# A nanobody against a bacterial ester cyclase

The starting design was a nanobody that sat against a bacterial ester cyclase mainly through its CDR2, with CDR1, CDR3 and some framework residues also in contact. All structures and binding effects described here were computed, and none was measured.

Target sequence: MESRRKRIVREFYEQVWDRQVVQLLPSMFHSEFTFRSSLNCTLVGYEEFSRYVQWLTSTLGDYATEIREVIEEGAQVCAKLRFEGEHRKVFFGHAPSNQRVWWDGVAIFTFDEDLVRDLWVLGDVYGLTRRMGGLSDAIEFTRSRGRSDKA

Starting nanobody: QVQLVESGGGLVQPGGSLRLSCAASGFTISGYAMGWYRQAPGKQRELVARFYYIGFAFYADSVKGRFTISGDNAKNTVYLQMNSLKPEDTAVYYCNALRSMSAADTELYQYWGQGTQVTVSS

In silico complex, binder last:
């Protein structure tokens, strides 16, 4: 029988990411949980994370997460994942291609009792950006590439 | 020797604009998720805006469409352009830098500025 913690991880990707049911976050995560990624994308709590989910799933249409493997040790669950979606908006500084993009990654969920306290994700950003035409200067502050977003 | 120094605060009429600046020293801002928080009297500090490497920018609902976070890597400086200011924007505004993720790091590390006062009143 799969542990409760493993079930939470599967439900997280199926419901929060694949279906954007962010209202389920309090049943899975502590209110001040941290989300940390391989880039300087660090988010704290439900609101910041929910906005990130909304942003990523709008940027990559028909967003999907495939769980390849789940391993549990102590209070941690590790998932091997594939992420994918249709590139519909600027992503890593690349103009939308309208093609499906994908990358693989590893997520480590650290539980405090039955809720996630920290989520650490290491994604294959190099492979992803190379397939999109190389890294861009997305880490530099730019003025929306010269456009006015109020229009 | 890490330091964040905010400037550009002040008194402004409703509907006015201000541009806050945050000069960073002791580290390079391009390696951090740079952001702005604010704290009004009697309220908890809240995240106003933050820019992330992947192109994601967070804005609180209360400022969306009015505030813009930007930066100049050559000057190691982050800005918050605040337009259409309202009395409820009155607060101390803090510059914040989140440390990039590290596989060995189990704690969230942040640097904070001293804050700059913004007062919006007629």
């Amino acid at each position: 029988m799969e542990s409760r913690r493993k079930r939470i991880v599967r439900e997280f990707y199926e419901q929060v990411w694949d279906r954007q049911v962010v209202q389920l976050l309090p049943s899975m995560f502590h209110s001040e949980f941290t989300f940390r990624s391989s880039l300087n994308c660090t988010l704290v709590g439900y609101e910041e994370f929910s906005r990130y989910v909304q942003w990523l799933t709008s940027t990559l249409g028909d967003y999907a997460t495939e769980i390849r493997e789940v391993i549990e040790e102590g209070a941690q669950v590790c998932a091997k994942l594939r992420f994918e979606g249709e590139h519909r908006k600027v992503f890593f500084g690349h103009a939308p291609s309208n093609q499906r993009v994908w990358w693989d990654g590893v997520a480590i969920f650290t539980f405090d009792e039955d809720l996630v306290r920290d989520l650490w994700v290491l994604g294959d950003v190099y492979g992803l950006t190379r397939r999109m035409g190389g890294l861009s200067d997305a880490i530099e502050f730019t003025r929306s590439r010269g456009r006015s977003d109020k229009a | 020797q890490v330091q964040l120094v905010e400037s550009g605060g002040g008194l402004v009429q409703p509907g006015g604009s201000l541009r806050l600046s945050c000069a960073a020293s002791g580290f390079t801002i391009s390696g951090y998720a740079m952001g702005w928080y604010r704290q009004a009297p009697g309220k908890q500090r809240e995240l106003v805006a933050r820019f992330y490497y992947i192109g994601f920018a967070f804005y609180a609902d209360s400022v969306k469409g009015r505030f813009t976070i930007s930066g100049d890597n050559a000057k190691n400086t982050v800005y918050l352009q605040m337009n259409s200011l309202k009395p409820e924007d009155t607060a101390v505004y803090y510059c914040n830098a989140l440390r990039s993720m590290s596989a060995a790091d189990t704690e969230l590390y942040q640097y904070w500025g001293q804050g700059t006062q913004v007062t919006v009143s007629s």

Numbering runs sequentially along each chain and follows no antibody scheme. The binder's F56 and F58 lay along a target helix carrying E47, E48, R51, Y52 and W55. Binder Y52 and L98 rested on a target strand around T42, while binder Y53 and I54 reached the target's loop residues L39 and F92. Each round made one or two swaps in the parent sequence, meaning the best design up to that point.

## CDR2 along the target helix and loops

Round 1 paired F51Y with Y53I, and predicted binding was essentially unchanged. The new tyrosine at 51 still lay against target F141 and added a hydrogen bond to the backbone of target E140. At 53, tyrosine had touched the target's L39, N40, F92 and I139, whereas isoleucine reached only I139. The gain and the loss may have offset each other. Neither swap was kept.

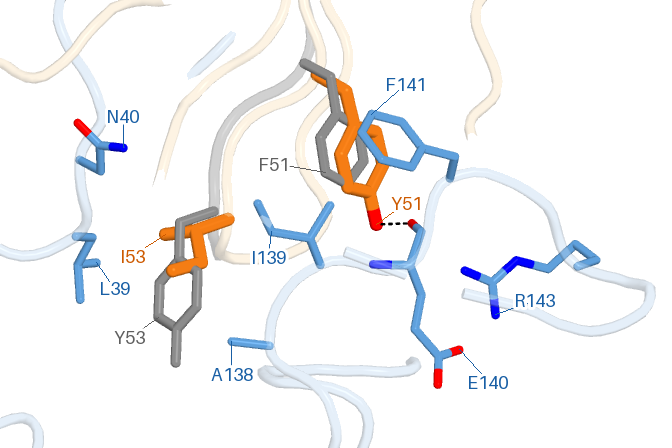
Y53I and F51Y near target L39, N40, I139, E140 and F141, with old side chains in gray, new ones in orange and target residues in blue. Throughout, dashed lines are the polar contacts of just the one model drawn; only those that persist from model to model count as bonds in the text.

With F58S and L98F in round 2, predicted binding was weaker. Binder F58 had covered E47, E48 and R51 of the target helix, and binder L98 had touched target T42. The variant could not be placed reliably, so its contacts were unknown. Serine may have left the helix uncovered, or phenylalanine may have crowded the strand. The pair was dropped.

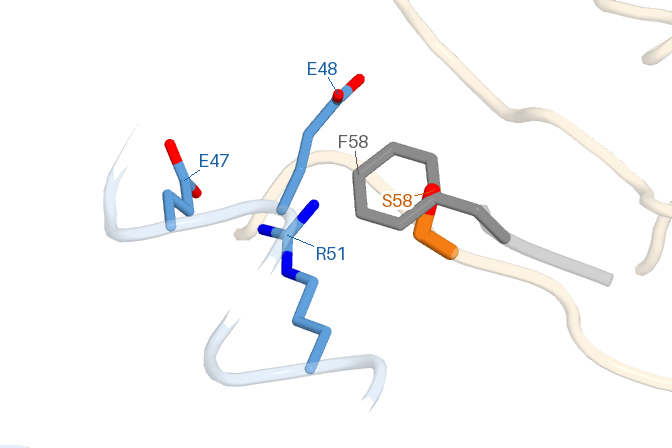
F58S beside target E47, E48 and R51.

Round 3 tried F56D alone, which made predicted binding much weaker. The phenylalanine had rested against the target's R51, Y52 and W55, and no dependable model of the complex emerged without it. Aspartate is short, charged and costly to remove from water, so it was probably a poor match for this largely aromatic patch, even with an arginine nearby. The parent sequence kept F56.

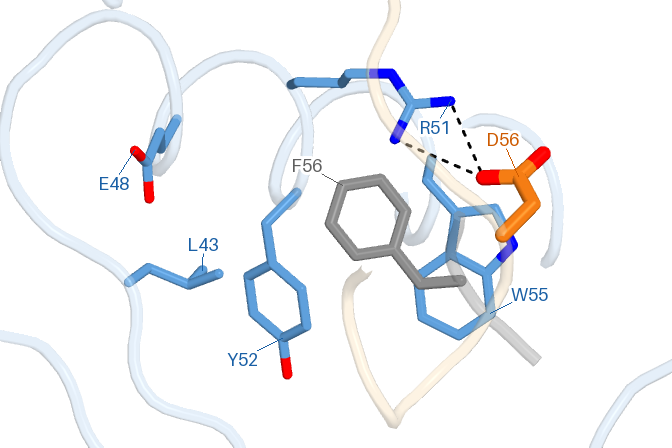
F56D among target L43, E48, R51, Y52 and W55.

In round 4, I54N and L108D left predicted binding about where it had been. Like isoleucine, asparagine touched target L39, W55 and F92 and kept a backbone hydrogen bond with F92. It also reached target F91 and hydrogen-bonded to target Y52, which may explain how a polar group was accommodated. Aspartate at 108 gave up leucine's faint contacts, and as the binder shifted, its Y52 and L98 stopped packing against target T42. The parent sequence stayed as it was.

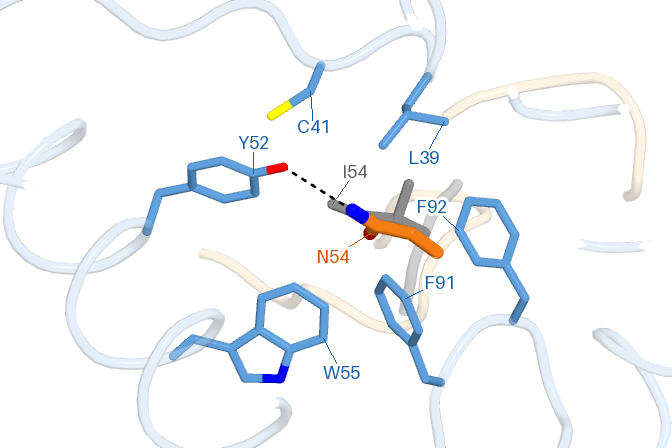
I54N surrounded by target L39, Y52, W55, F91 and F92.

Round 5 introduced F58W, and predicted binding became much weaker. Phenylalanine had fitted against target E47, E48 and R51, but the tryptophan variant had no trustworthy placement and was discarded. Charged side chains have nonpolar stems on which a ring can lie, and the larger indole may not have fitted that surface. Being aromatic was evidently not enough.

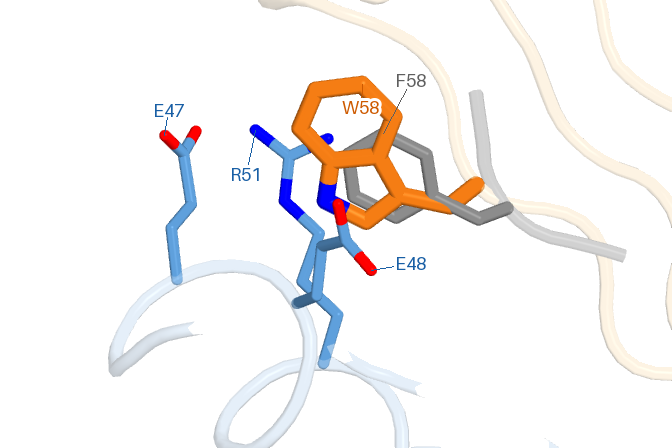
F58W next to target E47, E48 and R51.

## The strand around target T42 and its surroundings

Round 6 combined A33S with Y53H and gave much stronger predicted binding. Alanine had only grazed target N40, while serine hydrogen-bonded to the backbone of target T42. Histidine traded most of tyrosine's broad packing for hydrogen bonds to the backbone of target L39 and N40.

The nanobody also moved. Its Y52 switched hydrogen-bond partners from target T42 to E48, its R50 came against E48, and its L98 reached target L43, although binder I54 lost its backbone bond to target F92. Supplying polar partners to exposed target backbone plausibly drove the gain, but neither swap was tested alone. Both entered the parent sequence.

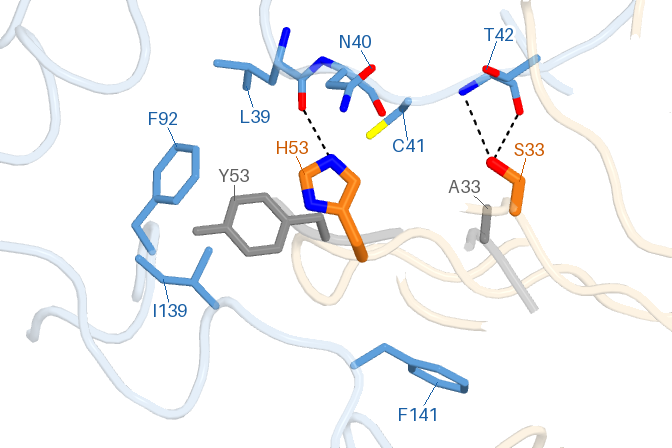
Y53H and A33S alongside target L39, N40, C41 and T42.

I54V and R99G followed in round 7, and predicted binding was stronger again. Valine kept isoleucine's contacts with target L39 and W55 while letting go of C41 and F92. Arginine at 99 had hardly met target T42, whereas glycine bonded to it through its own backbone, and binder S33 and Y52 now packed against T42 as well. Binder H53 lost its bond to target L39. Smaller side chains may have let the loops settle closer to the strand, and the two swaps were carried forward together.

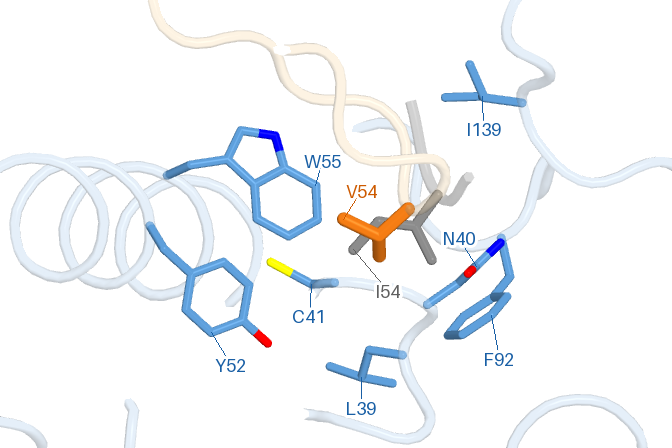
I54V near target L39, C41, W55 and F92.

Round 8 brought I29P and L98K, with weaker predicted binding as the result. Isoleucine had touched target F141, and leucine had spanned target T42, L43 and V44, but neither replacement held a lasting contact. In the shifted complex, binder S33 lost its hold on T42, and new hydrogen bonds from CDR3 to target R36 and W120 apparently did not compensate. Lysine probably suited the mostly nonpolar patch poorly, though proline could also have distorted CDR1. Both were set aside.

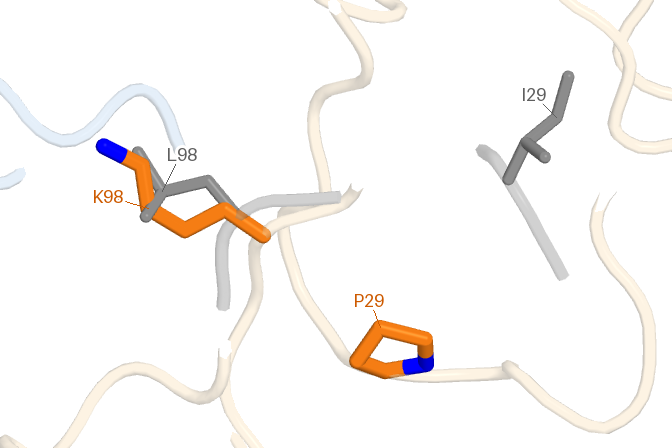
L98K and I29P, with the old binder laid onto the new pose and no target residue close enough to draw.

The single swap F51L in round 9 made predicted binding stronger. Phenylalanine had leaned on target E140 and F141, yet leucine had no persistent contact with the target. The binder repositioned, restoring the hydrogen bond from its H53 to the backbone of target L39 but also bringing its D61 near the similarly charged target E47. These contacts did not fully explain the gain, which may have come from better seating of CDR2. Leucine became part of the parent sequence.

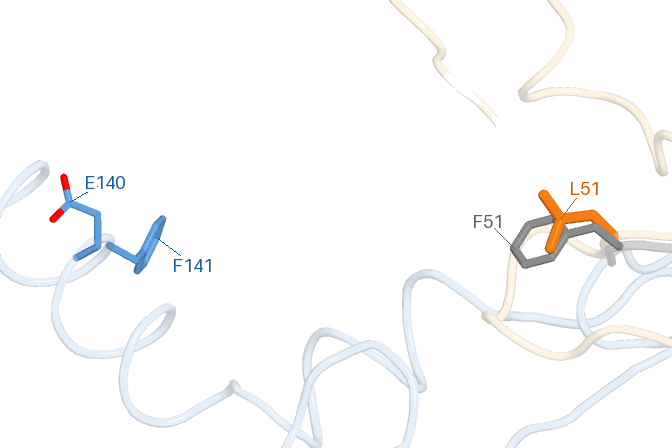
F51L beside target E140 and F141.

## Where strand, helix and loops meet

Round 10 tested V54I with Y59D, and predicted binding was much weaker. Valine by then touched target C41, W55 and F92, and isoleucine kept these and added L39. Aspartate at 59 preserved the backbone hydrogen bond to target R51 and added a salt bridge to it. The binder moved, but the contacts themselves did not account for the loss. Another acid near binder D61 and target E47 and E48 may have been unfavorable, or the extra bulk at 54 may have mattered. Neither swap was retained.

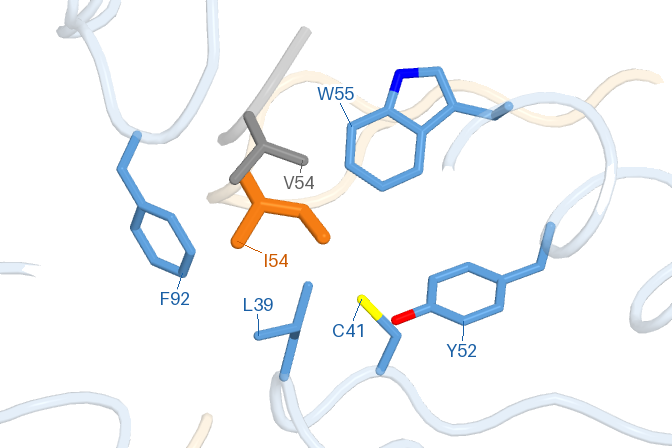
V54I near target L39, C41, W55 and F92, with the old binder laid onto the new pose.

After Y59R and G99E in round 11, predicted binding was weaker than for the parent sequence, which stayed in place. Arginine kept the backbone bond to target R51, and glutamate made a backbone bond to target T42, which glycine by this stage only brushed. However, the binder shifted, separating its L98 from target L43 and its L108 from T42. That lost packing could have been the cost, as could a positive charge near R51.

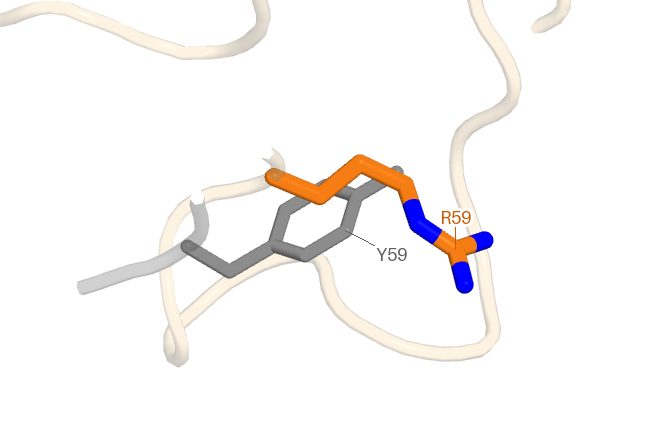
Y59R, with no target residue near enough to be drawn.

In round 12, Y52T and L98D led to much weaker predicted binding. Binder Y52 had lain across target C41, T42 and L43 and hydrogen-bonded to target E48. Binder L98 had covered target T42 through V44 and made a backbone bond to T42. No reliable arrangement was found for the variant, and it was rejected. Two short polar side chains probably stripped away much of the packing on the strand, though their separate costs were unknown.

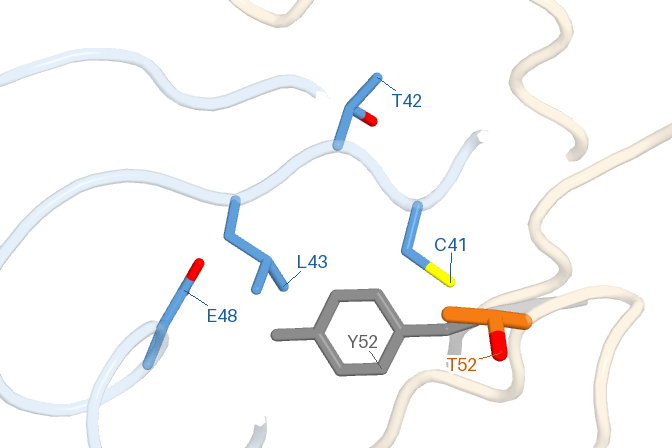
Y52T next to target C41, T42, L43 and E48.

Round 13 made the lone swap F56Q, and predicted binding was again much weaker. Where the ring had met target R51, Y52 and W55, glutamine only skimmed W55. As the binder moved, its V54 lost target C41 and W55, and its H53 lost the bond to target L39, while new contacts formed with target S37, S38 and N40. Since neutral glutamine fared badly just as aspartate had, loss of the ring was the likely common cause. F56 stayed.

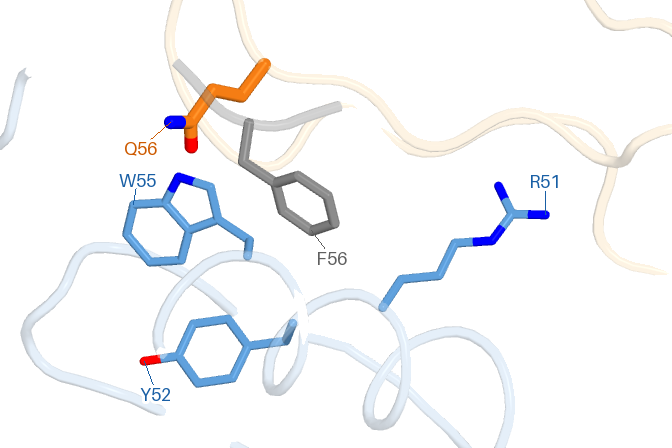
F56Q facing target R51, Y52 and W55.

V54Y, in round 14, also gave much weaker predicted binding. Tyrosine kept valine's contact with target F92 but exchanged C41 and W55 for L39 and N40. The binder shifted, and its H53 lost the bond to the L39 backbone. Isoleucine, asparagine and valine had all reached target W55, so the ring was probably too large for that space. Valine was retained.

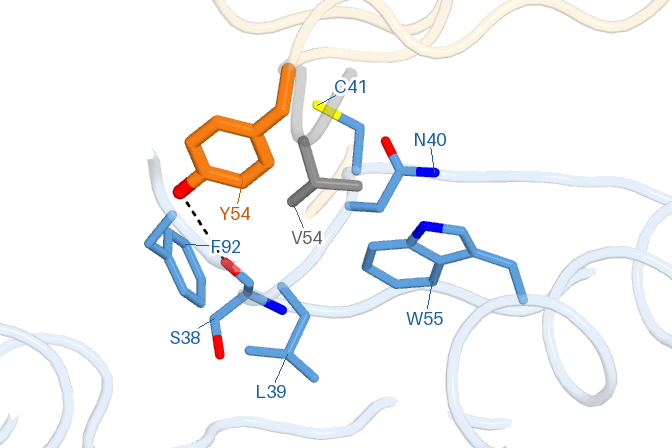
V54Y among target L39, N40, C41, W55 and F92.

## Charged residues and the CDR3 flank

Round 15 joined R50Y to E107R, and predicted binding came out much weaker. Binder R50 had packed against target E48 and formed a salt bridge with it, while binder E107 had no regular partner on the target. The variant could not be positioned with confidence and was not kept. Loss of the salt bridge was the simplest explanation, although R50Y was never tried alone.

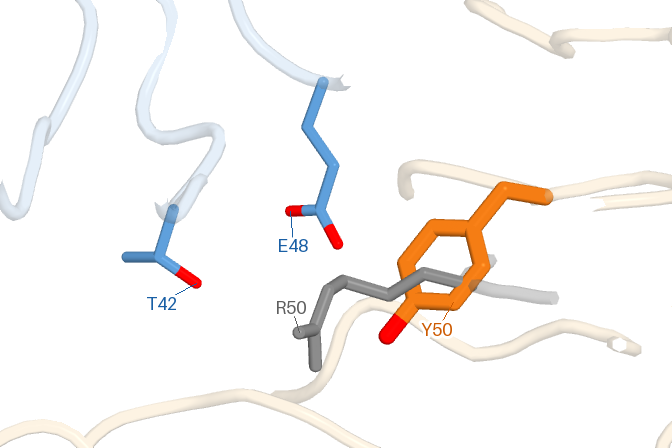
R50Y near target T42 and E48.

With E107K and L108I in round 16, predicted binding barely changed. Lysine at 107 stayed as unengaged as glutamate had been, and isoleucine touched target T34 and T42 just as leucine had. A shift of the binder added a hydrogen bond from the backbone of its A103 to target W120, to no clear benefit. The parent sequence was left alone. The apparent tolerance of a positive charge at 107 pointed further toward R50Y as the problem in the previous round.

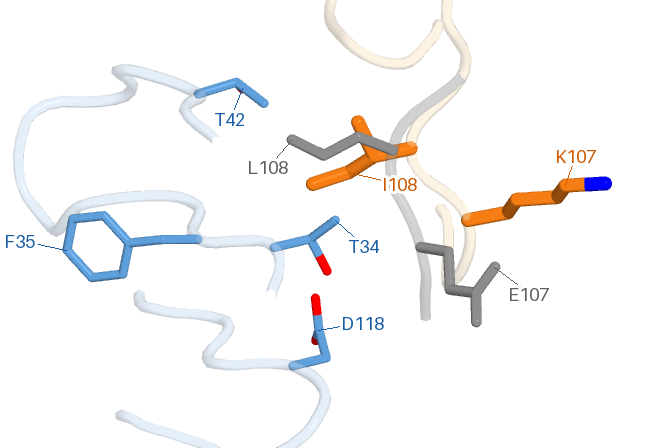
L108I and E107K with target T34, F35, T42 and D118, the old binder laid onto the new pose.

## The interface as a whole

The best design came from round 9 and carried A33S, F51L, Y53H, I54V and R99G. Its predicted binding was much stronger than that of the starting nanobody, and its interface was modelled with confidence.

Final nanobody: QVQLVESGGGLVQPGGSLRLSCAASGFTISGYSMGWYRQAPGKQRELVARLYHVGFAFYADSVKGRFTISGDNAKNTVYLQMNSLKPEDTAVYYCNALGSMSAADTELYQYWGQGTQVTVSS

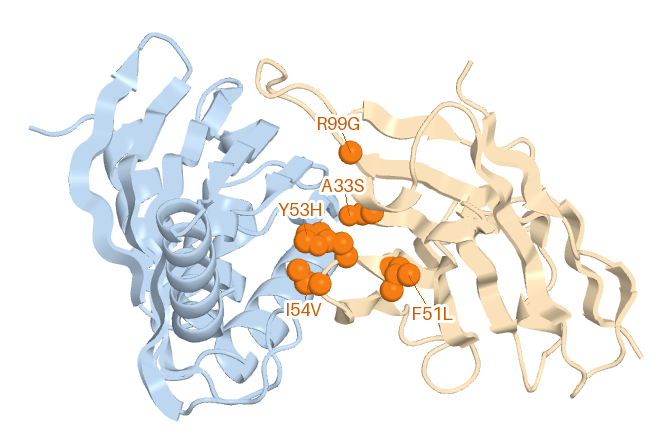
The whole final complex, with the target in pale blue, the binder in pale orange and the side chains that differ from the start as orange spheres.

On the target helix, the predictions favored phenylalanine at binder positions 56 and 58, the first against target Y52 and W55 and the second across the charged side chains. They also favored keeping arginine at 50 opposite target E48. Along the target's L39 to V44 stretch, they favored hydrogen-bonding side chains that could reach the backbone, serine at binder position 33 and histidine at 53, with tyrosine at 52 and leucine at 98 supplying the packing. Compact residues completed the binder: leucine at 51, valine at 54 and glycine at 99. The evidence for positions 33, 50, 52, 53, 98 and 99 came only from paired swaps and was less certain.

The clearest things to avoid in the binder were aspartate or glutamine at 56, tryptophan at 58 and tyrosine at 54. Charged residues at 59 or 98 appeared only in pairs with weaker predicted binding. Overall, the predictions favored rings of the right size on the helix and polar partners for the strand's backbone, and an added contact elsewhere was no assurance of a gain.